# Tuning a minibinder against MraZ

The target is the transcriptional regulator MraZ from Chloroflexota: MRQGEWAVFTGEYRHTVDDKGRLAIPARFRAQLEGGAVLSRWIDGCLAIHTRAGWDALSAKVSSLALTDPAGRLFERAIFAGALEAELDRQGRVLVPAYLRTEMGIGAEALVIGVRDHGEIWAPDRWQAYRREMDDPARFADAIRGLGI

The starting binder is a helical miniprotein of 92 residues: GEEIDKETRREMLAIILIYQSLLKDESFKNSPEIQANFYENFLYLLKFLMKELEKNGGSSELYRIAKKLYRFFMRKYRKAYRKYLKELKKSQ

The binder's first helix lies along the target's M134, F140, I144 and L147. Its fourth helix meets the target's F140 through I149, while its third reaches the target's K61, L65 and R116. Every change below is made in the binder. All structures and outcomes come from computer predictions of the interface, and none is measured.

## 1. Positions 7, 27 and 68

Is binding enhanced by E to S at position 7, S to Q at position 27 and K to F at position 68?

Prediction: No, it is diminished. In the starting binder, S27 rests against the target's A71 and K68 against its I149, while E7 has no steady partner. The variant cannot be placed reliably, so contacts offer no explanation.

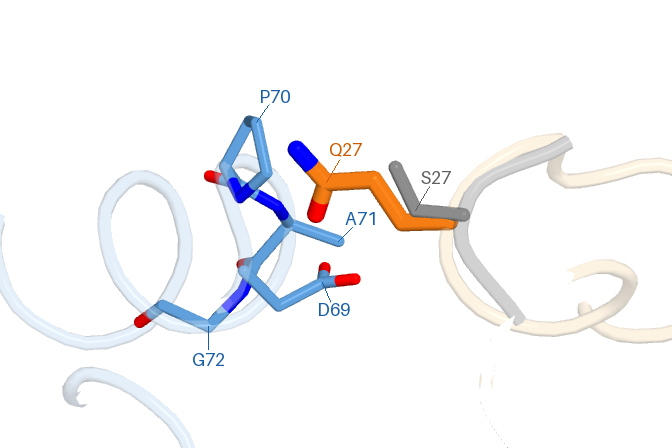
S to Q at position 27, overlaid on the earlier pose near the target's D69, P70 and A71, with the old side chain gray, the new one orange and target residues blue. Each close-up shows one of several predicted models, with close polar atoms joined by dashes; only those that persist from model to model count as bonds in the text.

## 2. Positions 17, 27 and 68

Do L to I at position 17, S to A at position 27 and K to M at position 68 damage the interface?

Prediction: No, binding likely holds, though the running best stays. The original residues touch the target's M134, A71 and I149, respectively. The replacements are similar in size and could plausibly do likewise, but the modelled pose is too uncertain to tell.

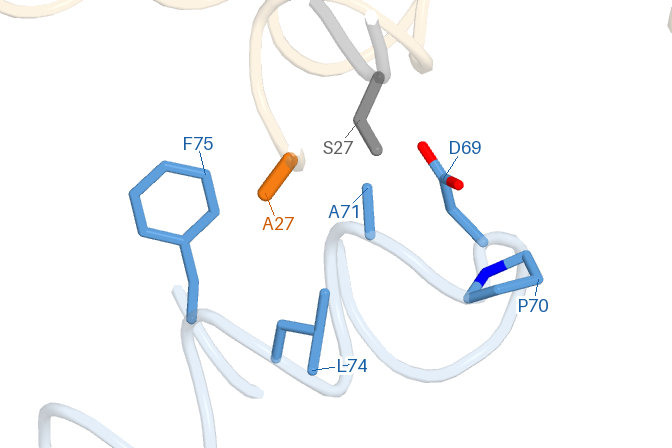
S to A at position 27, near the target's D69, A71 and F75.

## 3. Positions 20, 31 and 45

How does a design with Q to M at position 20, S to K at position 31 and L to F at position 45 fare against the running best?

Prediction: It fares worse. The binder's Q20 and S31 have no lasting target contacts, and its L45 only grazes the target's R116. With no dependable pose for the variant, the loss goes unexplained.

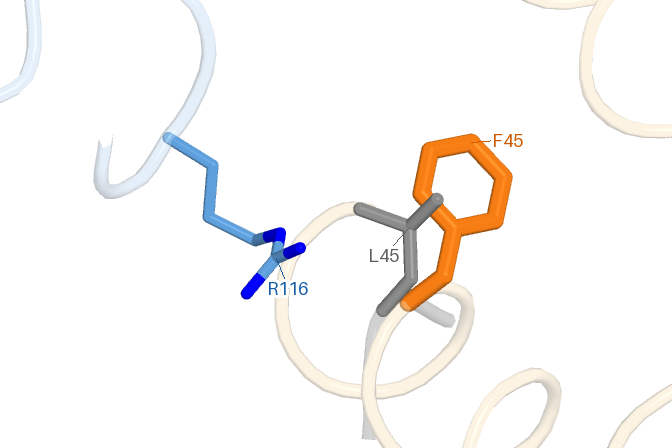
L to F at position 45, overlaid on the earlier pose beside the target's R116.

## 4. Positions 13 and 48

Is it true that L to E at position 13 and F to D at position 48 make the binder hold the target more poorly?

Prediction: Yes, it binds more poorly. The binder's L13 nestles among the target's M134, R139 and F140, and its F48 leans on the target's R116. The new pose is uncertain, but swapping hydrophobic side chains for acids probably sacrifices packing, despite the nearby arginines.

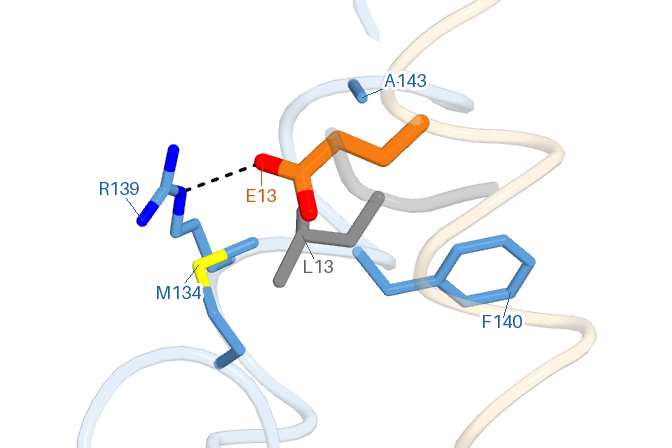
L to E at position 13, among the target's M134, R139 and F140.

## 5. Positions 7, 9 and 48

What do E to A at position 7, R to Q at position 9 and F to W at position 48 do to the strength of the complex?

Prediction: They strengthen it, and this design becomes the running best. The binder's W48 keeps the target's R116 and adds its F9 and V115, as suits a broader ring. The binder's A7 also reaches the target's F9. Its Q9 still lies against the target's F140 and gains a hydrogen bond to the backbone of the target's D135. Any of the three may contribute.

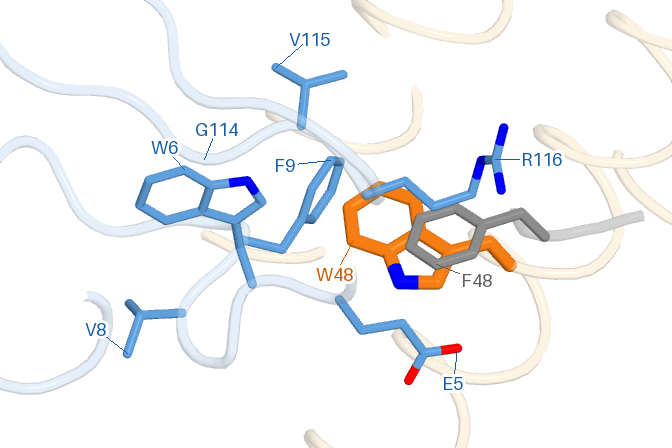
F to W at position 48, beside the target's F9, V115 and R116.

## 6. Position 14

Is binding enhanced by A to R at position 14?

Prediction: Yes, it is enhanced, and the change is kept. In the binder's first helix, alanine only brushes the target's Y130 and M134. Arginine forms salt bridges with the target's D44 and E120, hydrogen-bonds to its Y130 and lies against its I43. This lone change earns the credit, probably because a long, positive side chain can reach both acids.

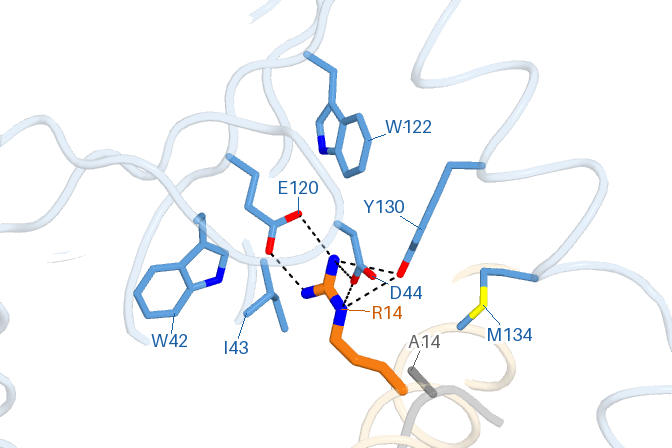
A to R at position 14, near the target's I43, D44, E120 and Y130.

## 7. Positions 10, 26 and 68

Do R to K at position 10, E to S at position 26 and K to T at position 68 harm the interface?

Prediction: Yes, binding likely suffers badly. The binder's R10 lies against the target's W127 and M134 and forms a salt bridge with its D135. The binder's E26 hardly meets the target, and its K68 touches the target's I149. Lysine keeps arginine's charge but lacks its flat, hydrogen-bonding tip. That may matter, though three changes and an unreliable pose leave the cause open.

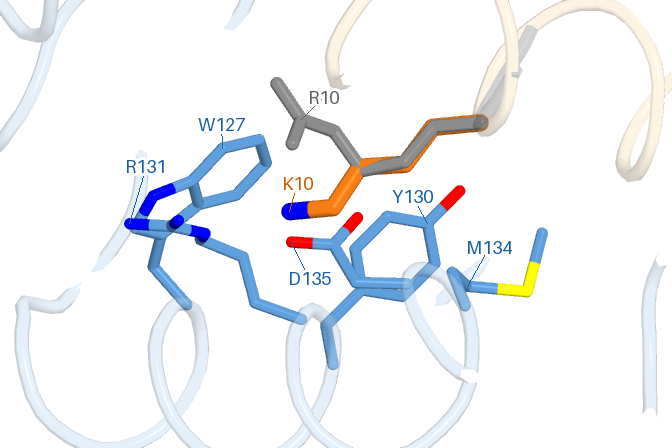
R to K at position 10, overlaid on the earlier pose near the target's W127, M134 and D135.

## 8. Positions 3, 14 and 72

How does a design with E to K at position 3, R to E at position 14 and F to L at position 72 compare with the running best?

Prediction: It fares worse. The binder's E14 still hydrogen-bonds to the target's Y130, but both salt bridges vanish and its negative charge sits near the target's D44. The binder's F72 covers the target's L147 and I149, whereas leucine only skims L147. Position 3 loses a faint contact. Charge reversal and reduced packing are both plausible causes.

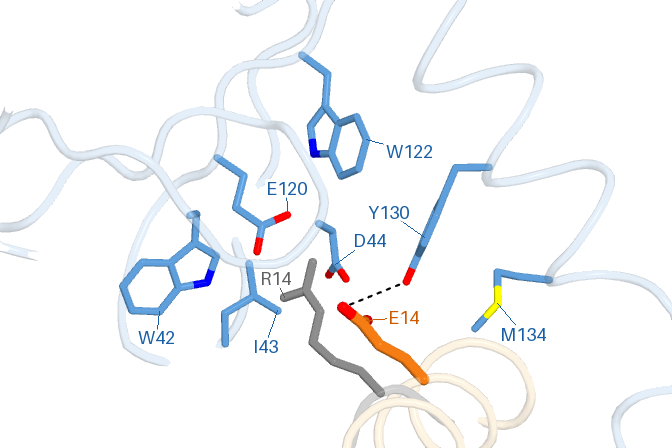
R to E at position 14, near the target's D44, E120 and Y130.

## 9. Positions 11 and 44

Is it true that E to Q at position 11 and Y to D at position 44 leave the binder weaker than the running best?

Prediction: No, it binds more strongly, and both changes carry forward. The binder's position 11 trades a glancing touch on the target's V115 for packing against its F9. The binder's D44, like the tyrosine, has only marginal contact with the target's R116. Opposite charges might help there, but no salt bridge appears.

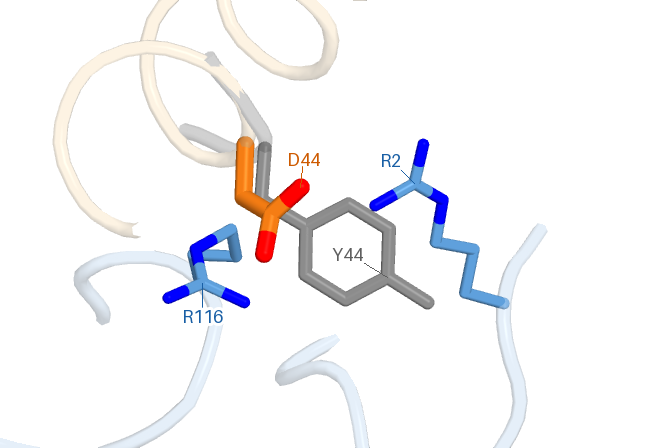
Y to D at position 44, near the target's R2 and R116.

## 10. Positions 10, 20 and 45

What do R to K at position 10, Q to Y at position 20 and L to A at position 45 do to the complex?

Prediction: They weaken it greatly, and no trustworthy pose emerges. The binder's Q20 and L45 only graze the target's L147 and R116, whereas its R10 is surrounded by contacts. Lysine at position 10 has now accompanied two steep drops, making it the leading suspect.

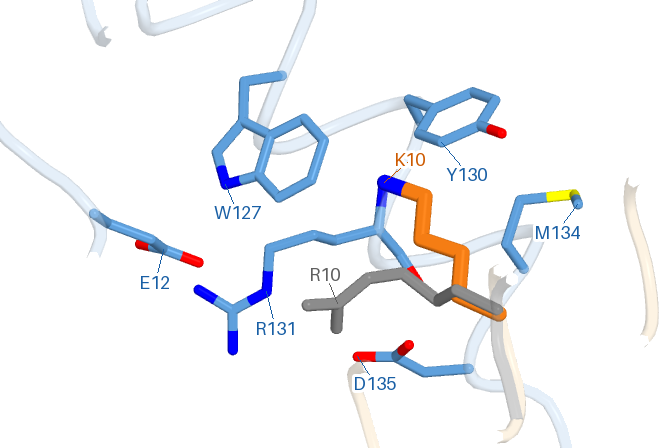
R to K at position 10, overlaid on the earlier pose near the target's W127, R131 and D135.

## 11. Positions 3 and 37

Is binding enhanced by E to Q at position 3 and N to Y at position 37?

Prediction: No, it is essentially unaltered, so neither change is kept. The binder's Q3 hydrogen-bonds to the backbone of the target's T10. Its Y37 spreads over the target's K61, L65 and F75, where asparagine scarcely reaches L65. Added contacts do not guarantee a predicted gain.

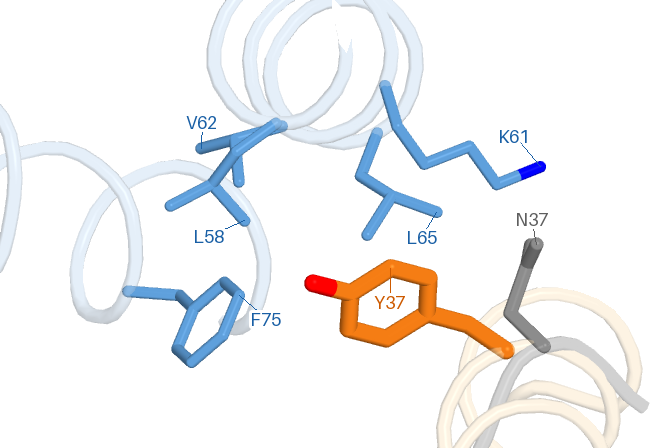
N to Y at position 37, beside the target's K61, L65 and F75.

## 12. Position 34

Does I to L at position 34 damage the interface?

Prediction: No, binding likely holds, and the running best keeps isoleucine. From the binder's third helix, either side chain rests on the target's L65, so this hydrophobic contact seems to tolerate different branching.

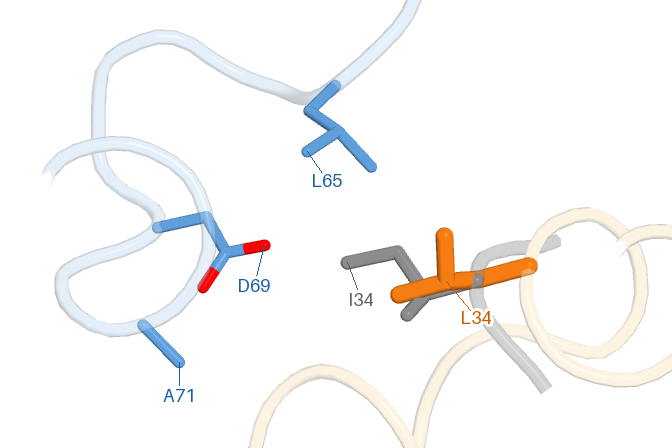
I to L at position 34, near the target's L65, D69 and A71.

## 13. Positions 6, 37 and 56

How does a design with K to A at position 6, N to F at position 37 and N to Y at position 56 fare?

Prediction: It fares better and becomes the running best. The binder's F37 settles against the target's K61 and L65, whose hydrocarbon portions suit a ring. Its A6 gives up most of lysine's contact with the target's D135, and position 56 has no steady partner either way. The ring is a tempting explanation, but tyrosine packs there too in a design with no gain, so credit remains shared.

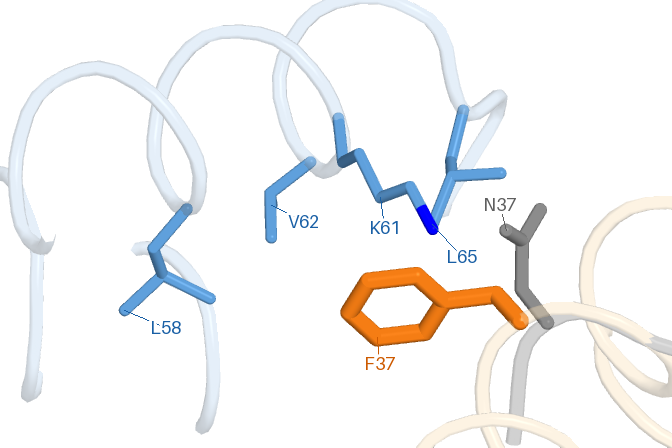
N to F at position 37, beside the target's K61 and L65.

## 14. Positions 10 and 44

Is it true that R to Y at position 10 and D to Q at position 44 weaken the binder's hold?

Prediction: Yes, by a wide margin. The binder's Y10 still meets the target's R131 and M134 but loses its W127, its Y130 and the salt bridge to its D135. The binder's Q44 gains a hydrogen bond to the target's R116, while its R14 slips off the target's I43. Losing arginine at position 10 again seems the likeliest cause.

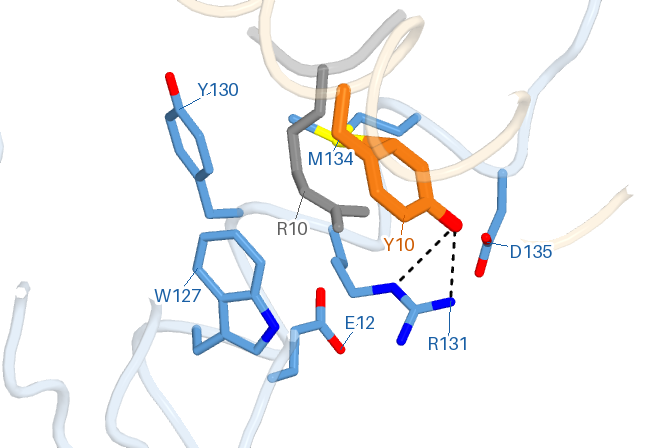
R to Y at position 10, near the target's W127, Y130, M134 and D135.

## 15. Position 62

What does L to W at position 62 do to the strength of the complex?

Prediction: Nothing notable, so leucine stays. Both side chains meet the target's F140 from the binder's fourth helix. With tryptophan, the binder's Q9 gains a hydrogen bond to the backbone of the target's M134, but its I65 and K68 lose the target's I144 and I149. These shifts may cancel out.

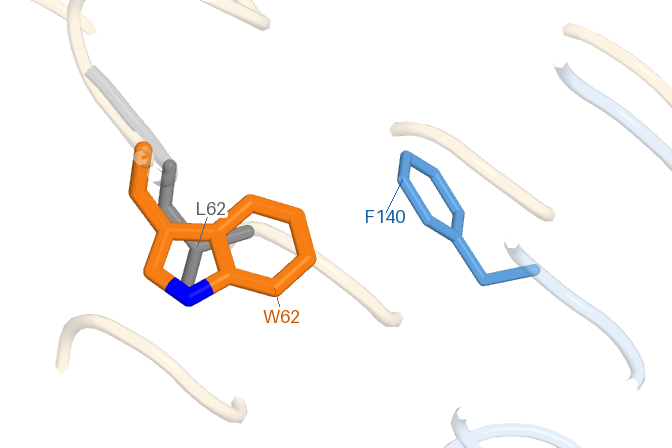
L to W at position 62, beside the target's F140.

## 16. Positions 3, 37 and 45

Is binding enhanced by E to Q at position 3, F to L at position 37 and L to I at position 45?

Prediction: No, it is diminished. The binder's L37 keeps the target's K61 but loses its L65, perhaps because leucine cannot span both. Positions 3 and 45 remain on the fringe of the interface, though they cannot be ruled out.

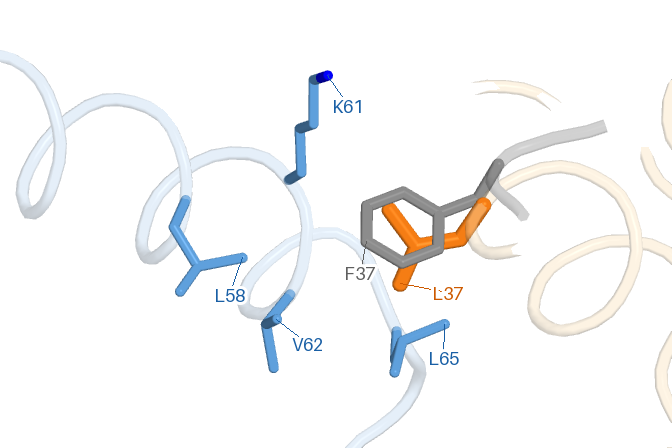
F to L at position 37, near the target's K61 and L65.

## What MraZ wants from a binder

The best design overall is design 13, which also carries the changes from designs 5, 6 and 9 and is predicted to bind far better than the start: GEEIDAATQRQMLRIILIYQSLLKDESFKNSPEIQAFFYENFLDLLKWLMKELEKYGGSSELYRIAKKLYRFFMRKYRKAYRKYLKELKKSQ

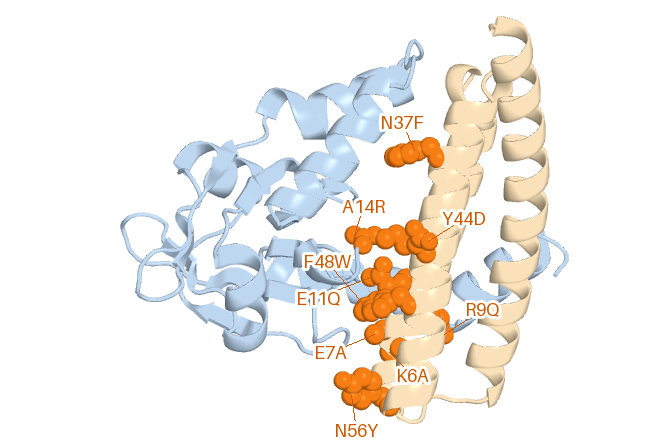
The final complex, with the target pale blue, the binder pale orange and side chains that differ from the start as orange spheres.

The predictions favor arginine at two places in the binder's first helix. Position 14 pairs with the target's D44 and E120, and its benefit is the only one shown by a single change. Position 10 pairs with the target's D135, and every design replacing it fares far worse, though always alongside other changes.

The favored design also lays hydrophobic side chains at binder positions 13, 16, 62, 65 and 72 along the target's surface from M134 to I149. Rings appear useful in the binder's third helix, with W48 against the target's F9, V115 and R116, and F37 across its K61 and L65.

The predictions argue, with less certainty, against acids at binder positions 13, 14 and 48 and against shrinking the rings at 37 and 72 to leucine. Extra bulk at position 62 brings no computed benefit.